Q: What kind of surface does this minibinder cover on its target, a DUF596 domain-containing protein from Pasteurellaceae?

A: A patchwork of loops and helical segments with a little strand, where aromatic and aliphatic side chains lie among polar and charged ones. The structures are computer models and every effect on binding is predicted from them, not measured.

Q: Here is the target, possibly one domain of the full protein: MLKLNYEYVISESKFKNINAIYFSLQEELCSNGVSDYDILKSEFIKFIRYIVNSKIAVIEFRTWVDIHEQLDNSDLETQLSYIYKSFPTEYDENVPEKDIDNLWWYTECPVDVGWLKDDGEYWFS

And here is the 86-residue starting binder: SRLEEPTRPAQEAMTKQFRNFYKRDGPKYTDERLRELFERILQNLTNKFVPRFAPELSEEETKELRKRLEEKKKELMEELEELLGQ

What happens with Arg24→Tyr, in the binder's first helix?

A: Arg24 only grazes the target's Asn19, Phe23 and Tyr106. The variant ranks far higher and becomes the working design. Tyr24 rests against target Lys16 and Asn17, and binder Arg52 gains contact with target Trp64. The broad ring probably fits this target loop better than a flexible, positive side chain near a lysine.

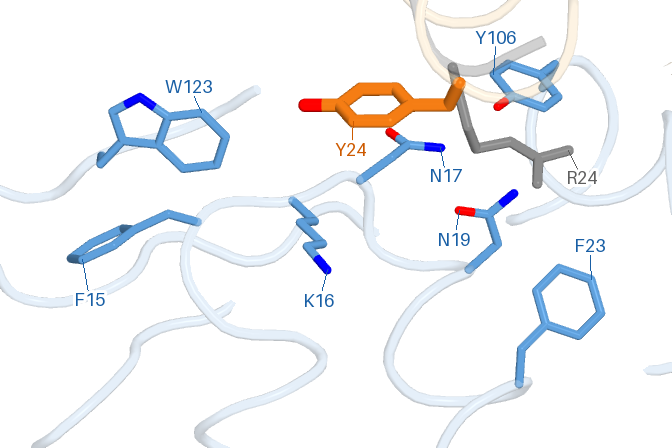
Arg24→Tyr, with the old side chain gray, the new one orange and target residues, including Lys16, Asn17 and Tyr106, blue. These views use one predicted model apiece and draw its polar contacts as dashes; the text counts only contacts that most of the models share.

Q: And Ile41→Gln, in the second helix?

A: Ile41 sits against the target's Leu103 and Thr107. Predicted affinity is lower, so isoleucine stays. Glutamine reaches the same residues, but its polar amide likely suits this largely nonpolar spot less well. Binder Asn20 gains contact with target Tyr106, while binder Gln17 loses its hydrogen bond to that residue's backbone.

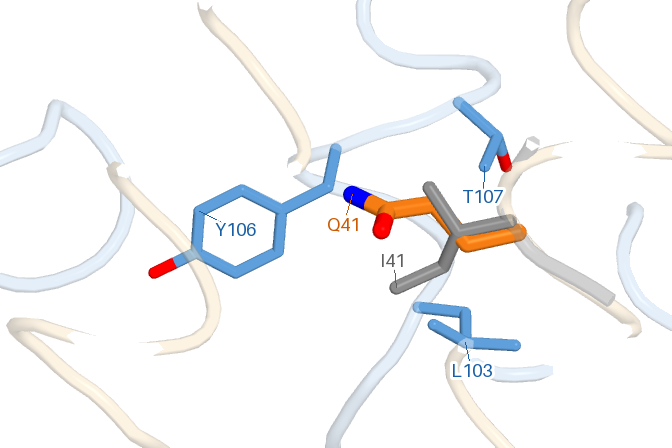
Ile41→Gln beside target Leu103, Tyr106 and Thr107.

Q: What about the binder's own Lys16→Ala?

A: This first-helix lysine forms a salt bridge with target Asp112. The variant is inferior by the score and is set aside. Alanine has no lasting contact with the target, and a new hydrogen bond from binder Gln17 to target Arg62 apparently cannot make up for the missing charge pair.

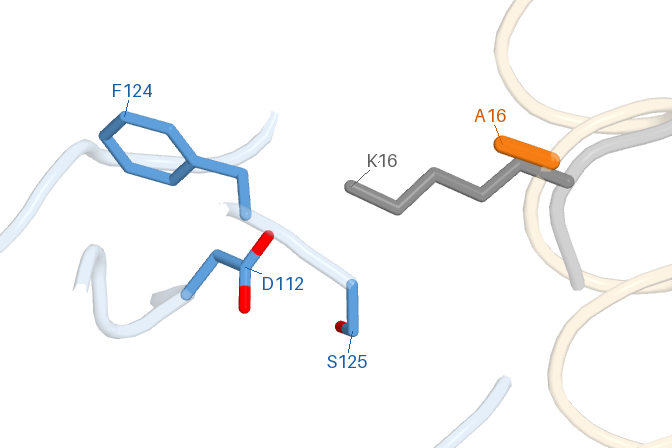
Lys16→Ala with target Asp112, Phe124 and Ser125.

Q: How do Asn20→Ala and Ala54→Lys fare together?

A: Asn20, in the first helix, touches and hydrogen-bonds to target Ser125; Ala54, in the second, has no regular partner on the target. The pair ranks lower and is dropped. Ala20 merely brushes target Asn17 and Tyr106, and Lys54 remains unengaged. Losing the serine bond is a plausible cause, though the two mutations' effects cannot be separated.

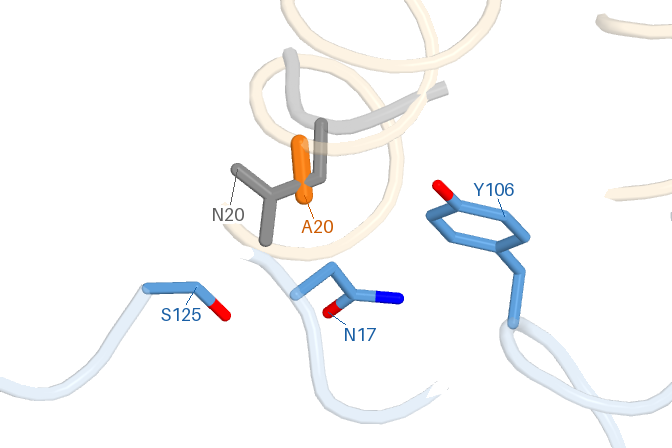
Asn20→Ala near target Asn17, Tyr106 and Ser125.

Q: What comes of Asp25→Asn with Phe49→Val?

A: Asp25, in the first helix, lies against target Tyr106 and hydrogen-bonds to it, while Phe49, in the second, covers target Thr63 and Trp64. Predicted affinity is much lower, and neither mutation is kept. Asn25 retains the hydrogen bond, but Val49 hardly reaches Trp64. Binder Gln17 and Arg40 also lose contacts, and binder Lys16 meets target Ser125 while nearing the like charge of target Arg62. Removing the large ring may loosen the interface, but the lost negative charge could matter too.

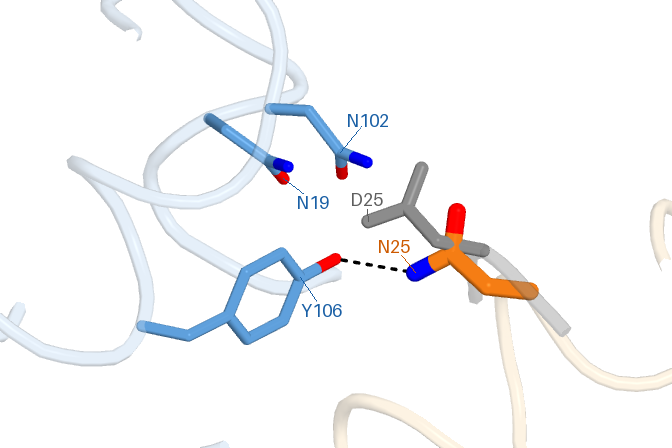
Asp25→Asn with target Asn19, Asn102 and Tyr106.

Q: And Phe38→Ile, in the second helix?

A: Phe38 makes no consistent contact with the target. This variant is superior by the score, so Ile38 joins Tyr24 in the working design. Isoleucine has no steady partner there either, so the contacts don't explain the gain.

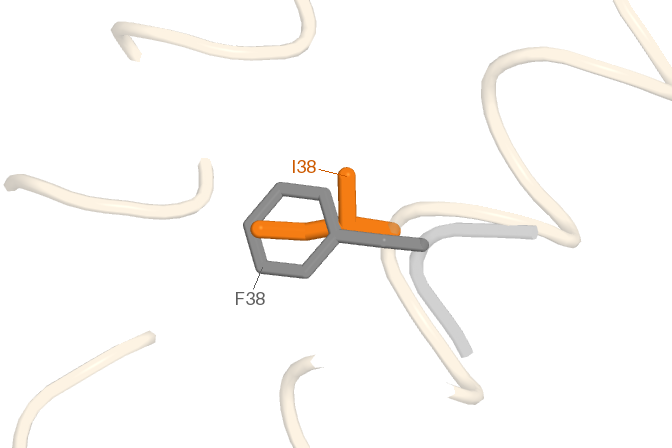
Phe38→Ile, with no target residue near enough to be drawn.

Q: What does Asn44→Gln do, further along that helix?

A: Asn44 leans on the target's Pro96 and Thr107. Predicted affinity is about the same, and the working design keeps asparagine. Glutamine holds on to Thr107 but not Pro96, so a longer amide seems to offer no net advantage.

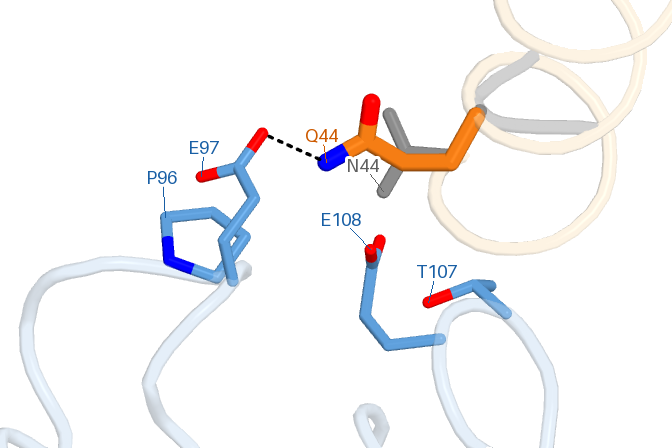
Asn44→Gln among target Pro96, Glu97, Thr107 and Glu108.

Q: How about Phe21→Pro, in the first helix?

A: Phe21 nestles against target Leu103 and Tyr106. The variant ranks far lower and is discarded. It cannot be placed reliably on the target, so its contacts are unknown. Proline removes the aromatic ring and lacks the backbone NH that a helix uses for hydrogen bonding; either could be responsible.

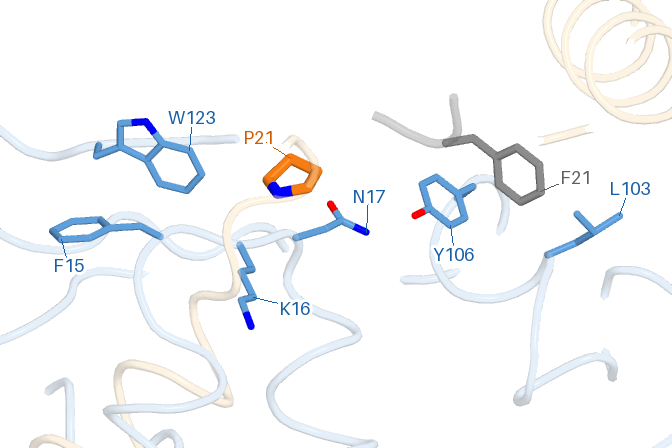
Phe21→Pro, overlaid on the earlier design's pose, with target residues including Leu103 and Tyr106.

Q: And Phe21→Tyr combined with Leu45→Arg?

A: Phe21 again starts against target Leu103 and Tyr106, and Leu45, in the second helix, against target Trp64 and Thr107. By the score the pair is greatly inferior, so both original residues remain. No dependable bound arrangement emerges here either. Burying a hydroxyl or a charge in a nonpolar patch could be costly, but neither mutation can be singled out.

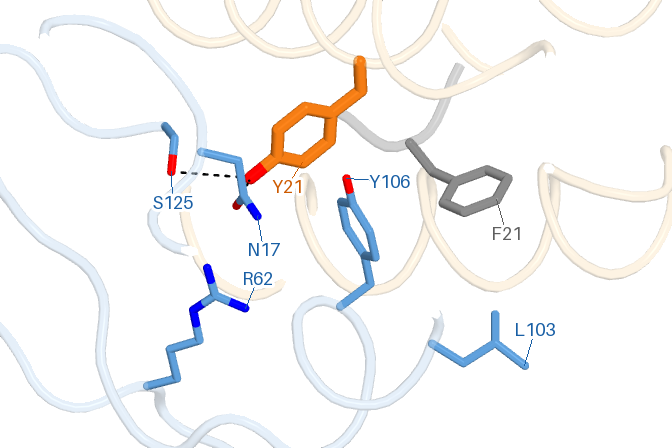
Phe21→Tyr with target residues including Arg62, Leu103 and Tyr106.

Q: What about Leu45→Ile alone?

A: Leucine spans target Trp64 and Thr107. The variant ranks about level and is not adopted. Isoleucine touches only Trp64, and binder Gln17 loses its hydrogen bond to the backbone of target Tyr106. The site appears to tolerate a different shape of similarly sized hydrophobic side chain.

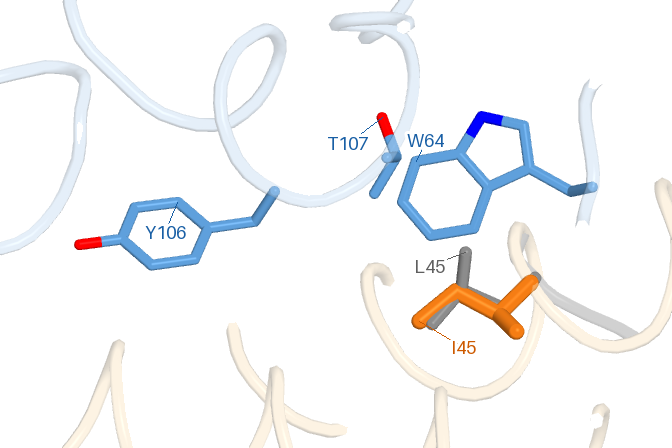
Leu45→Ile beside target Trp64, Tyr106 and Thr107.

Q: How does Asp25→Val compare?

A: In the working design, Asp25 hydrogen-bonds to target Asn19 and Tyr106 and rests against the latter. Predicted affinity is far lower with valine, so aspartate stays. Val25 still touches Tyr106, but its side chain cannot hydrogen-bond, and binder Gln17, Tyr24 and Arg40 lose contact with target Tyr106, Lys16 and Leu103, respectively. The aspartate's polar bonds probably help seat the surrounding interface.

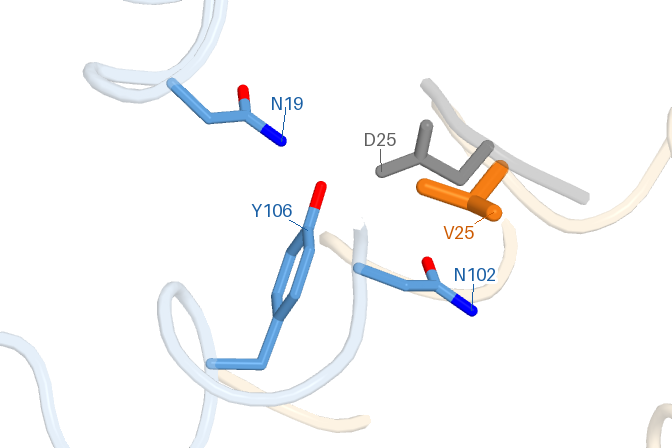
Asp25→Val near target Asn19, Asn102 and Tyr106.

Q: What happens when Asn20→Gln accompanies Tyr24→Phe?

A: Asn20 hydrogen-bonds to target Ser125, and Tyr24 lies along target Lys16 and Asn17. This variant ranks lower, leaving the working design as it is. Gln20 still touches Ser125 but bonds to its backbone, while Phe24 keeps only the contact with target Lys16. The longer amide, the missing hydroxyl or both may spoil the fit.

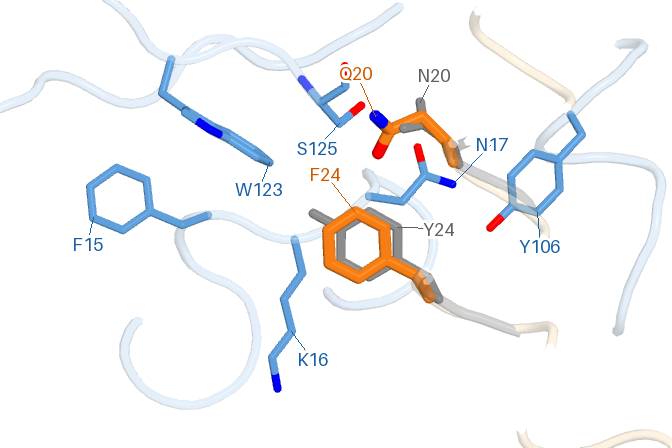
Tyr24→Phe and Asn20→Gln with target residues including Lys16, Asn17 and Ser125.

Q: And Pro9→Ile with Leu84→Ile?

A: Pro9, in the first helix, skims target Thr63; Leu84, in the third, has no stable target contact. The score is essentially unchanged, and the pair is not taken forward. Ile9 settles against Thr63, while Ile84 stays out of the interface. Binder Arg40 takes over from binder Asn44 at target Pro96, and binder Ala13 leaves target Trp64, so gains and losses may cancel.

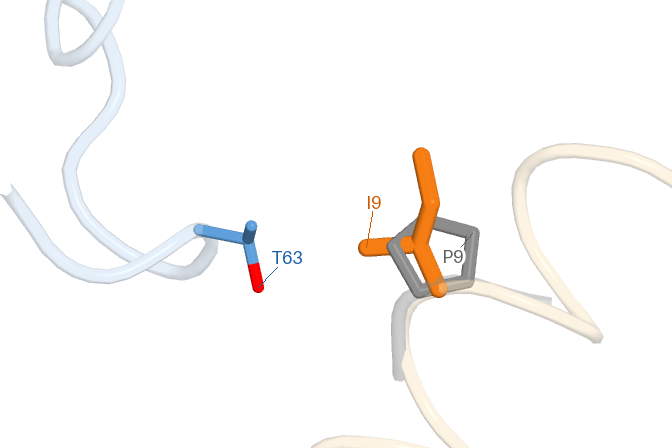
Pro9→Ile next to target Thr63.

Q: What is the effect of Tyr24→Val?

A: The tyrosine ring contacts target Lys16 and Asn17. Valine is far inferior by the score, so tyrosine is retained. Val24 makes only glancing contact with target Tyr106, and binder Asp25 loses its hydrogen bond to target Asn19. Valine is probably too short to reach the loop, and since arginine also ranks well below tyrosine, length alone seems insufficient.

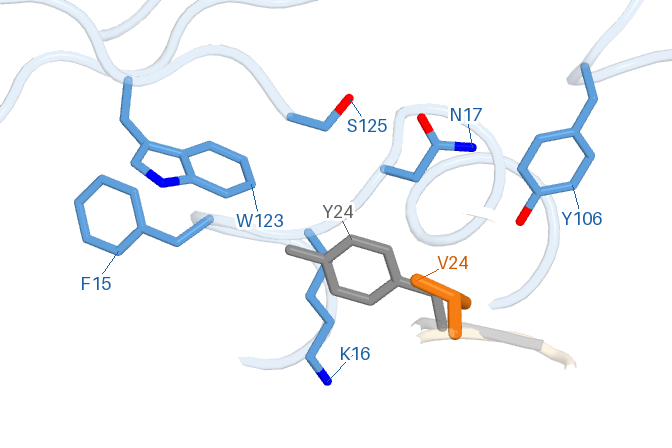
Tyr24→Val with target residues including Lys16, Asn17 and Tyr106.

Q: What about Pro9→Ile with Asn44→Ile?

A: Pro9 scarcely meets target Thr63, and Asn44 touches target Pro96 and Thr107. Predicted affinity is higher, and both mutations enter the working design. Ile9 rests on Thr63 and Ile44 keeps the asparagine's partners, although binder Ala13, Gln17 and Lys48 give up some contact. A nonpolar side chain may better match the target's proline ring and threonine methyl group. The earlier neutral pair containing Ile9 points toward position 44, but neither mutation appears alone.

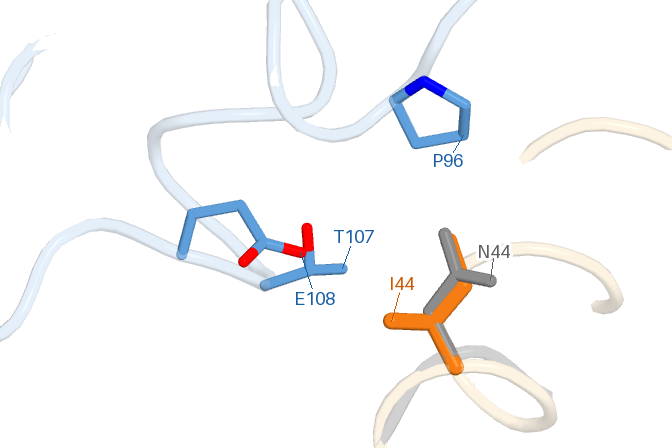
Asn44→Ile beside target Pro96, Thr107 and Glu108.

Q: And Gln17→Trp, in the first helix?

A: Gln17 fits against target Trp64 and Tyr106. The variant ranks much lower, so glutamine stays. Trp17 only brushes Tyr106, and binder Lys16 loses its salt bridge to target Asp112. Binder Asn20 shifts its hydrogen bond to the backbone of target Ser125, and binder Tyr24 trades target Lys16 for Trp123. The bulky indole likely fails to fit and displaces its neighbours.

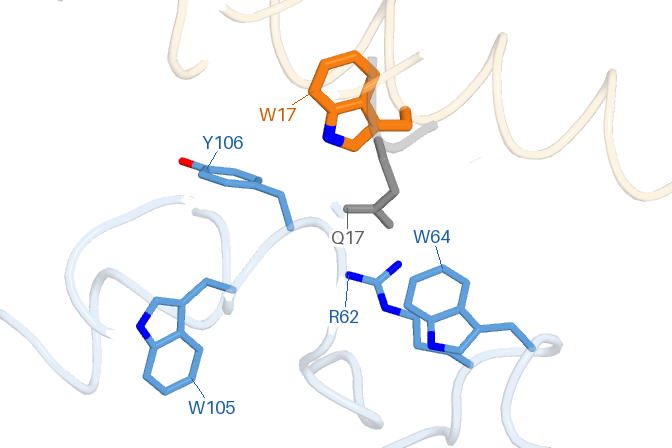
Gln17→Trp among target Arg62, Trp64, Trp105 and Tyr106.

Q: Which design ranks highest overall?

A: The one carrying Pro9→Ile, Arg24→Tyr, Phe38→Ile and Asn44→Ile. It ranks far higher than the start, and its interface is modelled with confidence. Its sequence is: SRLEEPTRIAQEAMTKQFRNFYKYDGPKYTDERLRELIERILQILTNKFVPRFAPELSEEETKELRKRLEEKKKELMEELEELLGQ

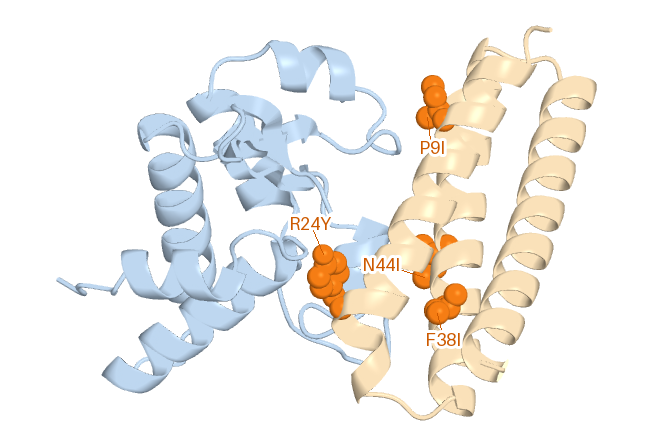
The final complex, with the target pale blue, the binder pale orange and the side chains that differ from the start as orange spheres.

Q: So what does this target want from a binder?

A: The predictions favor a hydrophobic centre, with binder Phe21, Leu37, Ile41, Ile44, Leu45 and Phe49 covering the patch around target Trp64, Pro96, Leu103, Tyr106 and Thr107. Position 45 accepts leucine or isoleucine. At the edge they favor tyrosine at binder position 24, against target Lys16 and Asn17. They also prefer isoleucine at 38, for reasons the interface leaves open.

Around that centre they favor matched polar partners: binder Lys16 with target Asp112, binder Asp25 with target Asn19 and Tyr106, and, less certainly, binder Asn20 with target Ser125. Glutamine suits binder position 17, beside the target's aromatic rings.

In the binder, the predictions argue against alanine at 16, tryptophan at 17, proline at 21, valine at 24 or 25, and glutamine at 41. A charge at 45 and a small side chain at 49 also look best avoided, though that evidence comes only from paired mutations.